Researcher: The target is large ribosomal subunit protein uL6 from Planctomycetota, and the binder is a 94-residue minibinder.

Target sequence: MSRLGKKPVAIPEKVTISVTNGVINVEGPLGKLSYEHRPEVSVTVNSDSNEVVVAAASDSRESKAFHGLTRALVSNMLEGVSKGYEKRLEIVGVGYLAAIAGDILQMRVGYANEIHKKIPADLTVTCPDQTHVLIKGIDKQRVGQFAAECRSARKPEPYKGKGVRYQGELIKLKPGKAASK

Starting binder: SEEEDDEKIDKLADLVEELANYFVENGMLPIDLLQKIKEYGLQFEAYEGDSEEITEEMISQVEEMKKKYKSPKAQKDLNFIKPPLKELLVIIQQ

Where do they meet?

Modeller: On a mostly helical surface, where target F66, L69, A72 and L73 form a hydrophobic patch and target R61, K140 and K155 supply positive charges. All structures and outcomes here are computed, not measured, with binding changes reflecting how a prediction model rates each interface. Residues belong to the binder unless I call them the target's.

Researcher: In the first trial, is V24→Y with L34→K predicted to bind less well than the start?

Modeller: Yes, far less well. V24 rests against target L69, A72 and L73, and its backbone hydrogen-bonds to target N76 and Q141, while L34 has no stable target contact. The variant can't be placed reliably. Tyrosine may be too bulky there, but either swap could be responsible.

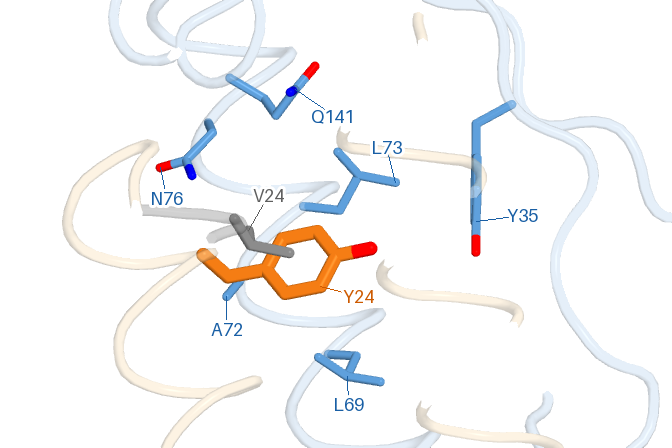
V24→Y near target L69, A72 and L73, with the old side chain gray, the new one orange and target residues blue. In every panel, a dashed line is a polar contact in that particular model; the text counts only contacts that most of the models share.

Researcher: Quick check on E17→F with E87→I: predicted gain, loss, or wash?

Modeller: Loss. E17 lies against target A65, while E87 hydrogen-bonds to target Y35 and contacts target R38 and F66. The variant's position is uncertain, though an isoleucine side chain cannot make that hydrogen bond, which may contribute.

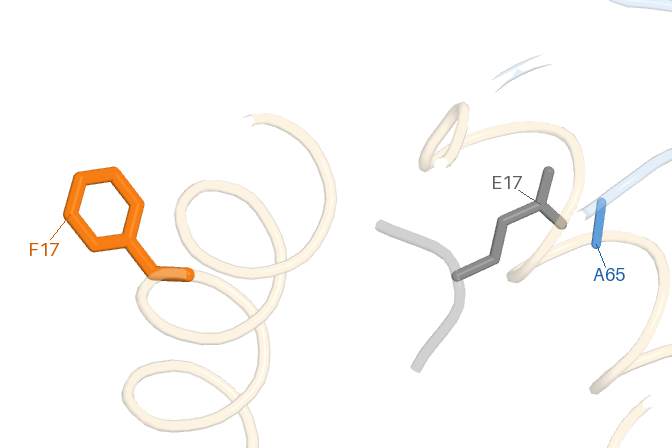
E17→F beside target A65, with the variant overlaid on the earlier pose.

Researcher: What's the modelled outcome of D14→E with V24→Q?

Modeller: A large reduction. D14 forms a salt bridge with target R61, and no dependable arrangement emerges after the swaps. Glutamate keeps the charge, so I suspect the polar glutamine facing the hydrophobic patch, without being able to separate them.

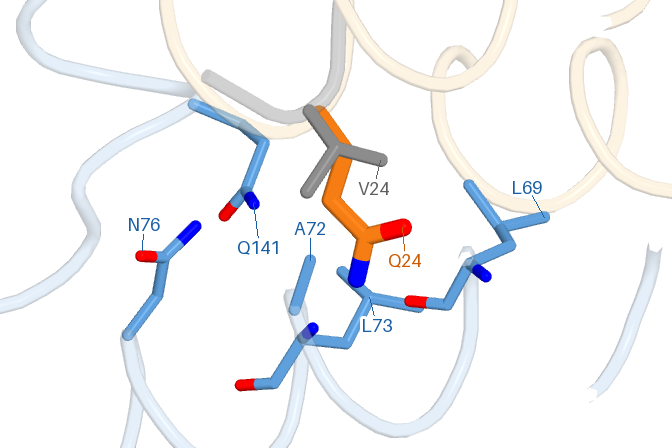
V24→Q overlaid on the earlier pose, near target L69, A72 and L73.

Researcher: If you tried F23→Y with V90→K, what would you anticipate?

Modeller: A large predicted improvement. Y23 keeps the ring's contact with target Q141 and adds a hydrogen bond to target Q145, as its hydroxyl allows. V90 has no consistent partner, whereas the longer K90 hydrogen-bonds to the backbone of target E36. P84 also gains contact with target F66. Either new bond may help, and both swaps carry forward in the best design so far.

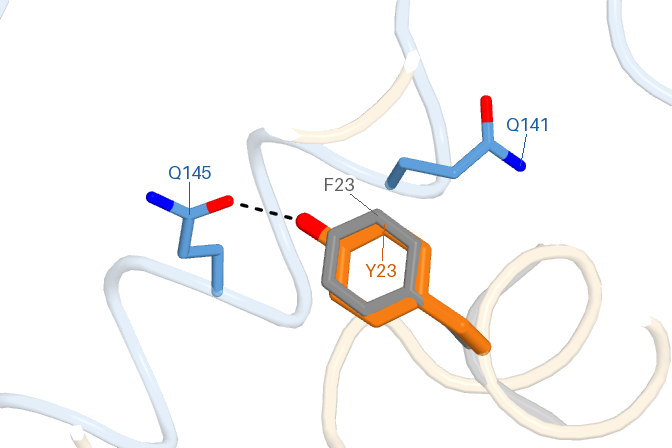
F23→Y with target Q141 and Q145.

Researcher: Tell me whether A13→E with E48→D affects predicted binding.

Modeller: It seems to: binding weakens sharply. A13 only grazes target R61, and E48, in a loop, forms a salt bridge with target K155. The variant has no trustworthy placement, so the contacts leave the cause open.

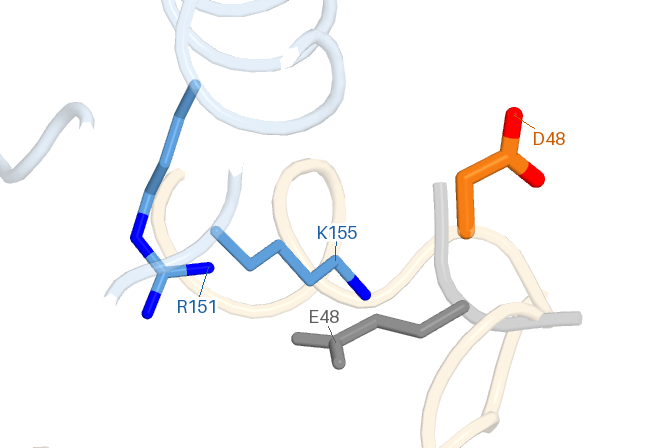
E48→D with target R151 and K155.

Researcher: Is A20→M with N21→E expected to bind less well than the best design so far?

Modeller: Yes, much less well. Both original residues, in the first helix, skim target L69. M20 now presses against it, E21 makes no lasting contact, and M28 moves from target A148 to target Y166. Extra bulk or charge beside the hydrophobic patch may disturb the fit.

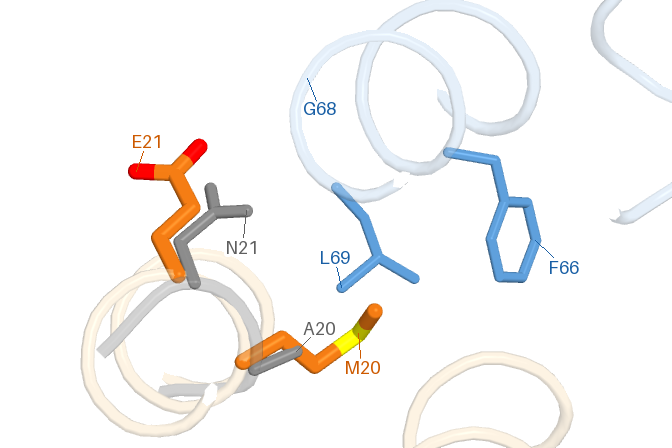
A20→M and N21→E with target F66, G68 and L69.

Researcher: E25→Y with N26→D: gain, loss, or wash?

Modeller: A large predicted loss. E25 pairs with target K140, and N26 brushes target G144. Tyrosine gives up that salt bridge, a plausible cause, but the new complex is too uncertain to read.

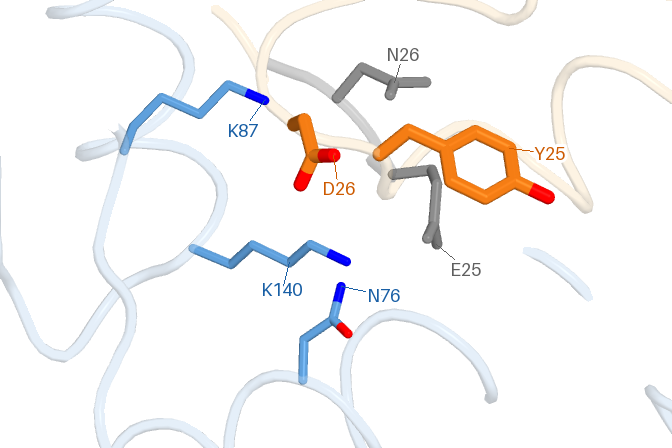
E25→Y and N26→D with target N76, K87 and K140.

Researcher: What's the computed outcome of D14→E with V24→Y?

Modeller: A steep reduction. With no reliable placement, I can't say whether their contacts with target R61 and the hydrophobic patch survive. Each swap appears in an earlier losing pair, so neither is singled out.

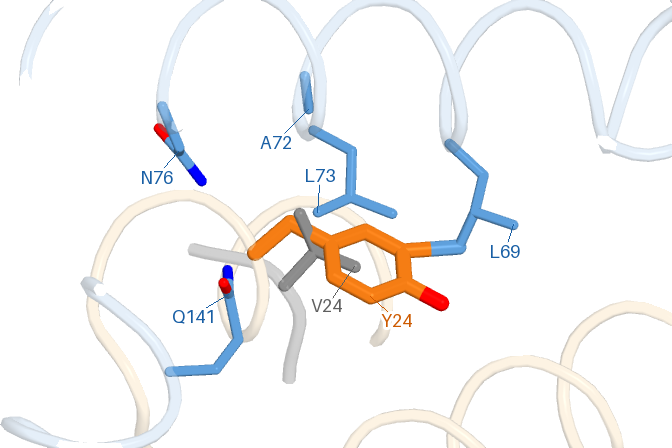
V24→Y among target L69, A72, L73, N76 and Q141.

Researcher: What would you anticipate from M28→E with I31→E?

Modeller: An improvement in predicted binding. In the loop, M28 lies against target A148, whereas E28 hydrogen-bonds to target Y166. In the second helix, I31 has no regular partner, but E31 forms a salt bridge with target K155. Carboxylates appear to suit this polar, positively charged area. Both swaps are kept.

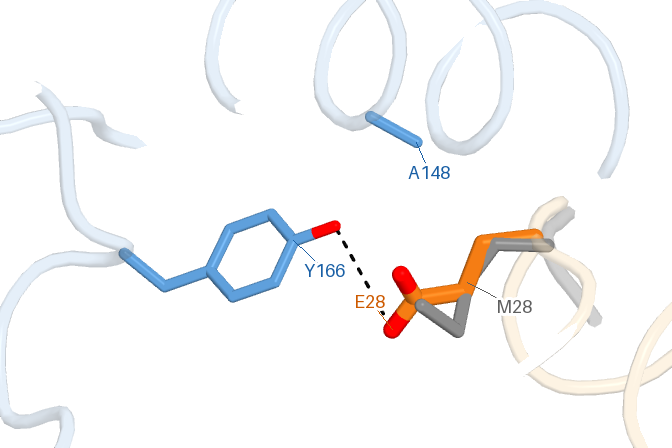
M28→E with target A148 and Y166.

Researcher: Tell me whether E17→L with V24→L affects binding.

Modeller: It seems to: predicted binding weakens greatly. L17 still meets target A65. L24 keeps target L69 and L73, but loses target A72 and the backbone hydrogen bond to target Q141. That suggests shape matters at position 24 as well as hydrophobicity, though L17 may share the blame.

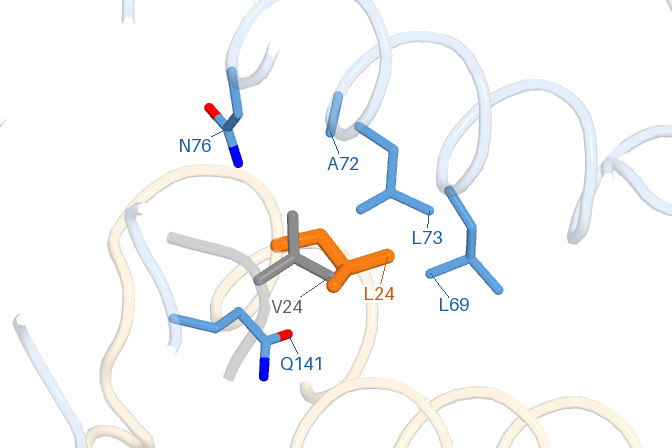
V24→L with target L69, A72, L73 and Q141.

Researcher: Does E25→I with D77→L bind less well in the predictions?

Modeller: Yes, far less well. E25 and D77 form salt bridges with target K140 and R61 respectively. I25 still touches that lysine and hydrogen-bonds to it through the backbone, while L77 hardly reaches the arginine. Both bridges vanish, as does the one from E48 to target K155, so lost charge pairing is the likely cost.

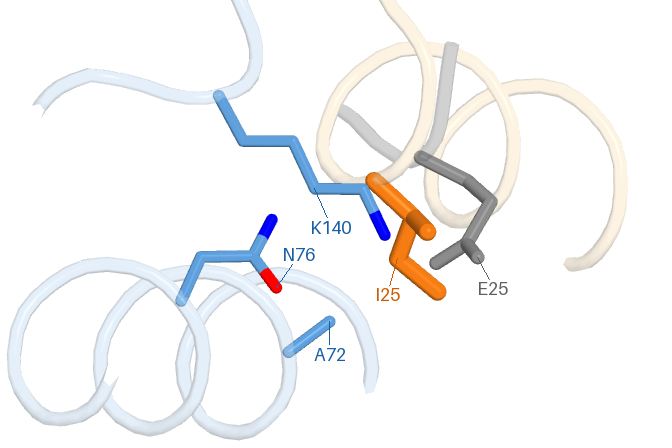
E25→I with target A72, N76 and K140.

Researcher: Quick check on S51→Y with P84→L: gain, loss, or wash?

Modeller: A predicted gain. S51, in the third helix, has no persistent target contact, but the larger Y51 reaches target Q145. L84 sits against target F66 as proline does, and may suit the fourth helix better. E28 also shifts its packing from target Y166 to target A148. The credit can't be divided, and both swaps join the best design so far.

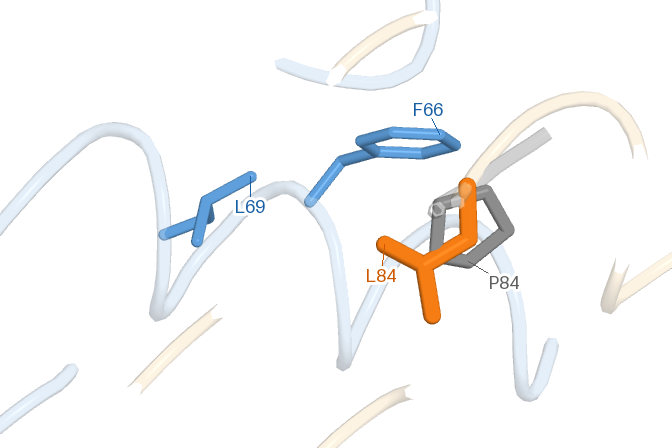
P84→L with target F66 and L69.

Researcher: What's the predicted outcome of E25→P with E48→F?

Modeller: A large reduction. P25 loses both the salt bridge and the backbone hydrogen bond to target K140. F48 trades the bridge to target K155 for contact with target R151. The binder shifts, also breaking the links from D10 to target R61 and Y23 to target Q145. The two glutamates may help hold it in position, and proline may distort the first helix.

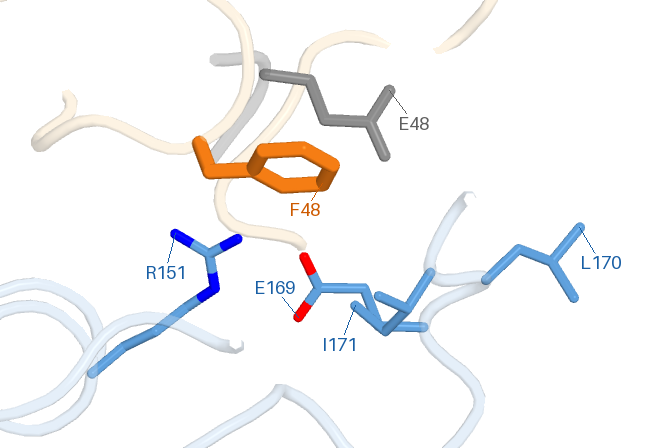
E48→F near target R151, E169, L170 and I171, with the old binder overlaid on the new pose.

Researcher: If you tried E48→D with F80→L, what would you expect?

Modeller: Essentially no change in predicted binding. The shorter D48 still pairs with target K155. L80 retains the phenylalanine's contacts with target R61 and E62, though not target A65. This hints that A13→E is the problem in the earlier pair with E48→D, although the surrounding design differs. Neither swap is kept.

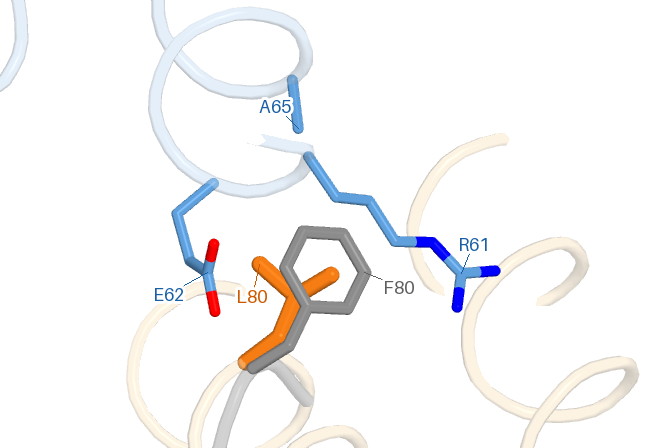
F80→L with target R61, E62 and A65.

Researcher: Tell me whether E17→V with V24→Y affects modelled binding.

Modeller: It seems to: binding weakens. V17 has only a glancing contact with target A65. Y24 keeps the backbone hydrogen bonds and both target leucines but loses target A72, and E25 loses its bridge to target K140. The ring can apparently be accommodated, at a cost to nearby contacts.

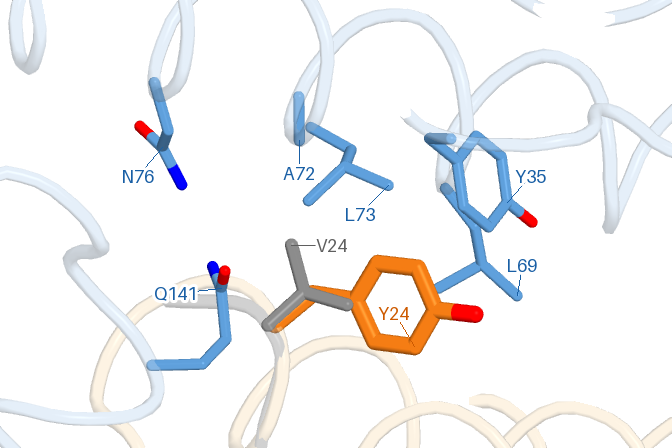
V24→Y with target Y35, L69, A72 and L73.

Researcher: Is V24→Y with I91→V predicted to bind less well?

Modeller: Yes, less well. Again Y24 misses target A72 and the bridge from E25 to target K140 goes. The shorter V91 keeps target Y35 but loses target L73, and E17 replaces D10 in pairing with target R61. The repeated losses point toward tyrosine, though V91 may contribute.

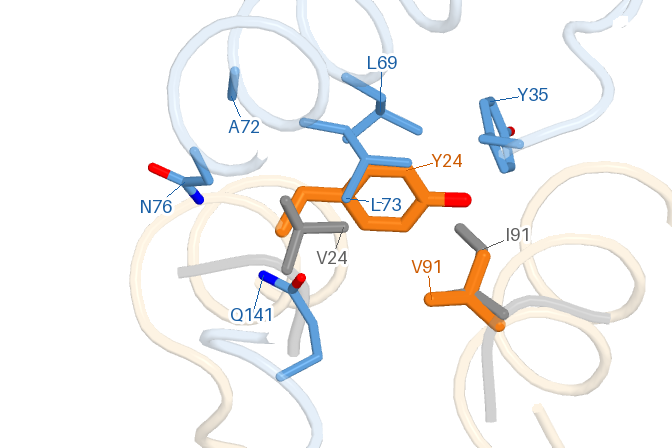
V24→Y and I91→V with target Y35, L69, A72 and L73.

Researcher: A20→R with V24→P: gain, loss, or wash?

Modeller: A large predicted loss. A20 and V24 both face target L69, and the variant finds no convincing position. Arginine brings bulk and charge to a hydrophobic surface, while proline may disrupt the helix; either could account for it.

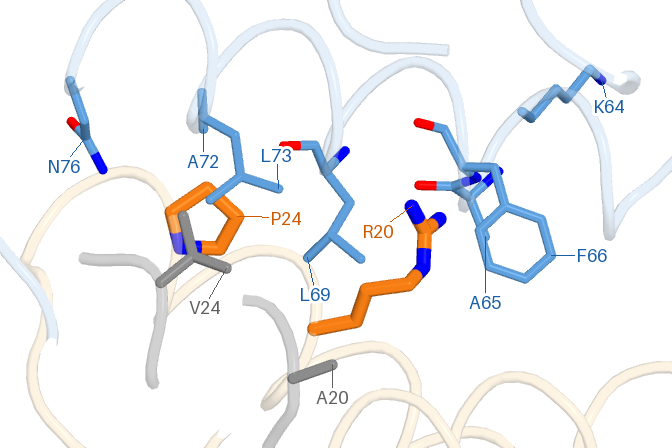
V24→P and A20→R overlaid on the earlier pose, near target A65, F66, L69, A72 and L73.

Researcher: Which design comes out best overall?

Modeller: The one carrying F23→Y, M28→E, I31→E, S51→Y, P84→L and V90→K. It is predicted to bind far better than the start, with a confidently modelled interface.

Its sequence: SEEEDDEKIDKLADLVEELANYYVENGELPEDLLQKIKEYGLQFEAYEGDYEEITEEMISQVEEMKKKYKSPKAQKDLNFIKPLLKELLKIIQQ

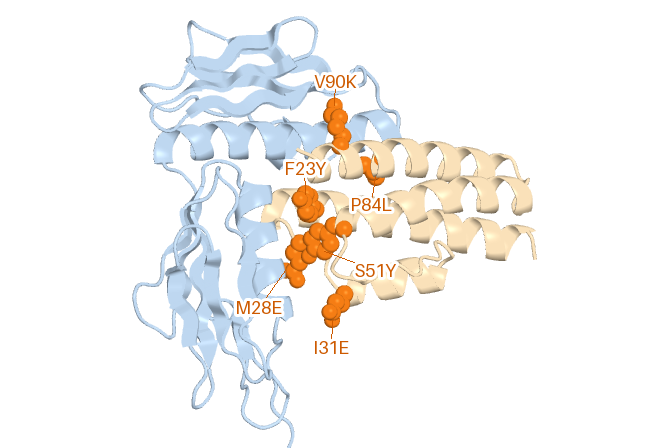
The whole final complex, with the target pale blue, the binder pale orange and side chains that differ from the start as orange spheres.

Researcher: What does this target want from a binder?

Modeller: The predictions favor a closely fitting hydrophobic centre: compact V24 against target L69, A72 and L73, L84 against target F66, and I91 against target Y35 and L73. At position 80, phenylalanine or leucine appears to serve.

Around it, they favor acidic side chains facing positive charges: D10, D14 and D77 at target R61, E25 at target K140, and E31 and E48 at target K155. Hydrogen bonds join Y23 to target Q145, E28 to target Y166, E87 to target Y35 and K90 to the backbone of target E36. Target Q145 also meets the ring of Y51 and the backbone of G27.

Because the swaps come in pairs, individual preferences remain inferences. Still, the predictions argue against larger, polar or proline replacements for V24, bulk or charge at positions 13, 20 and 21, and trading the salt-bridging acids for uncharged side chains.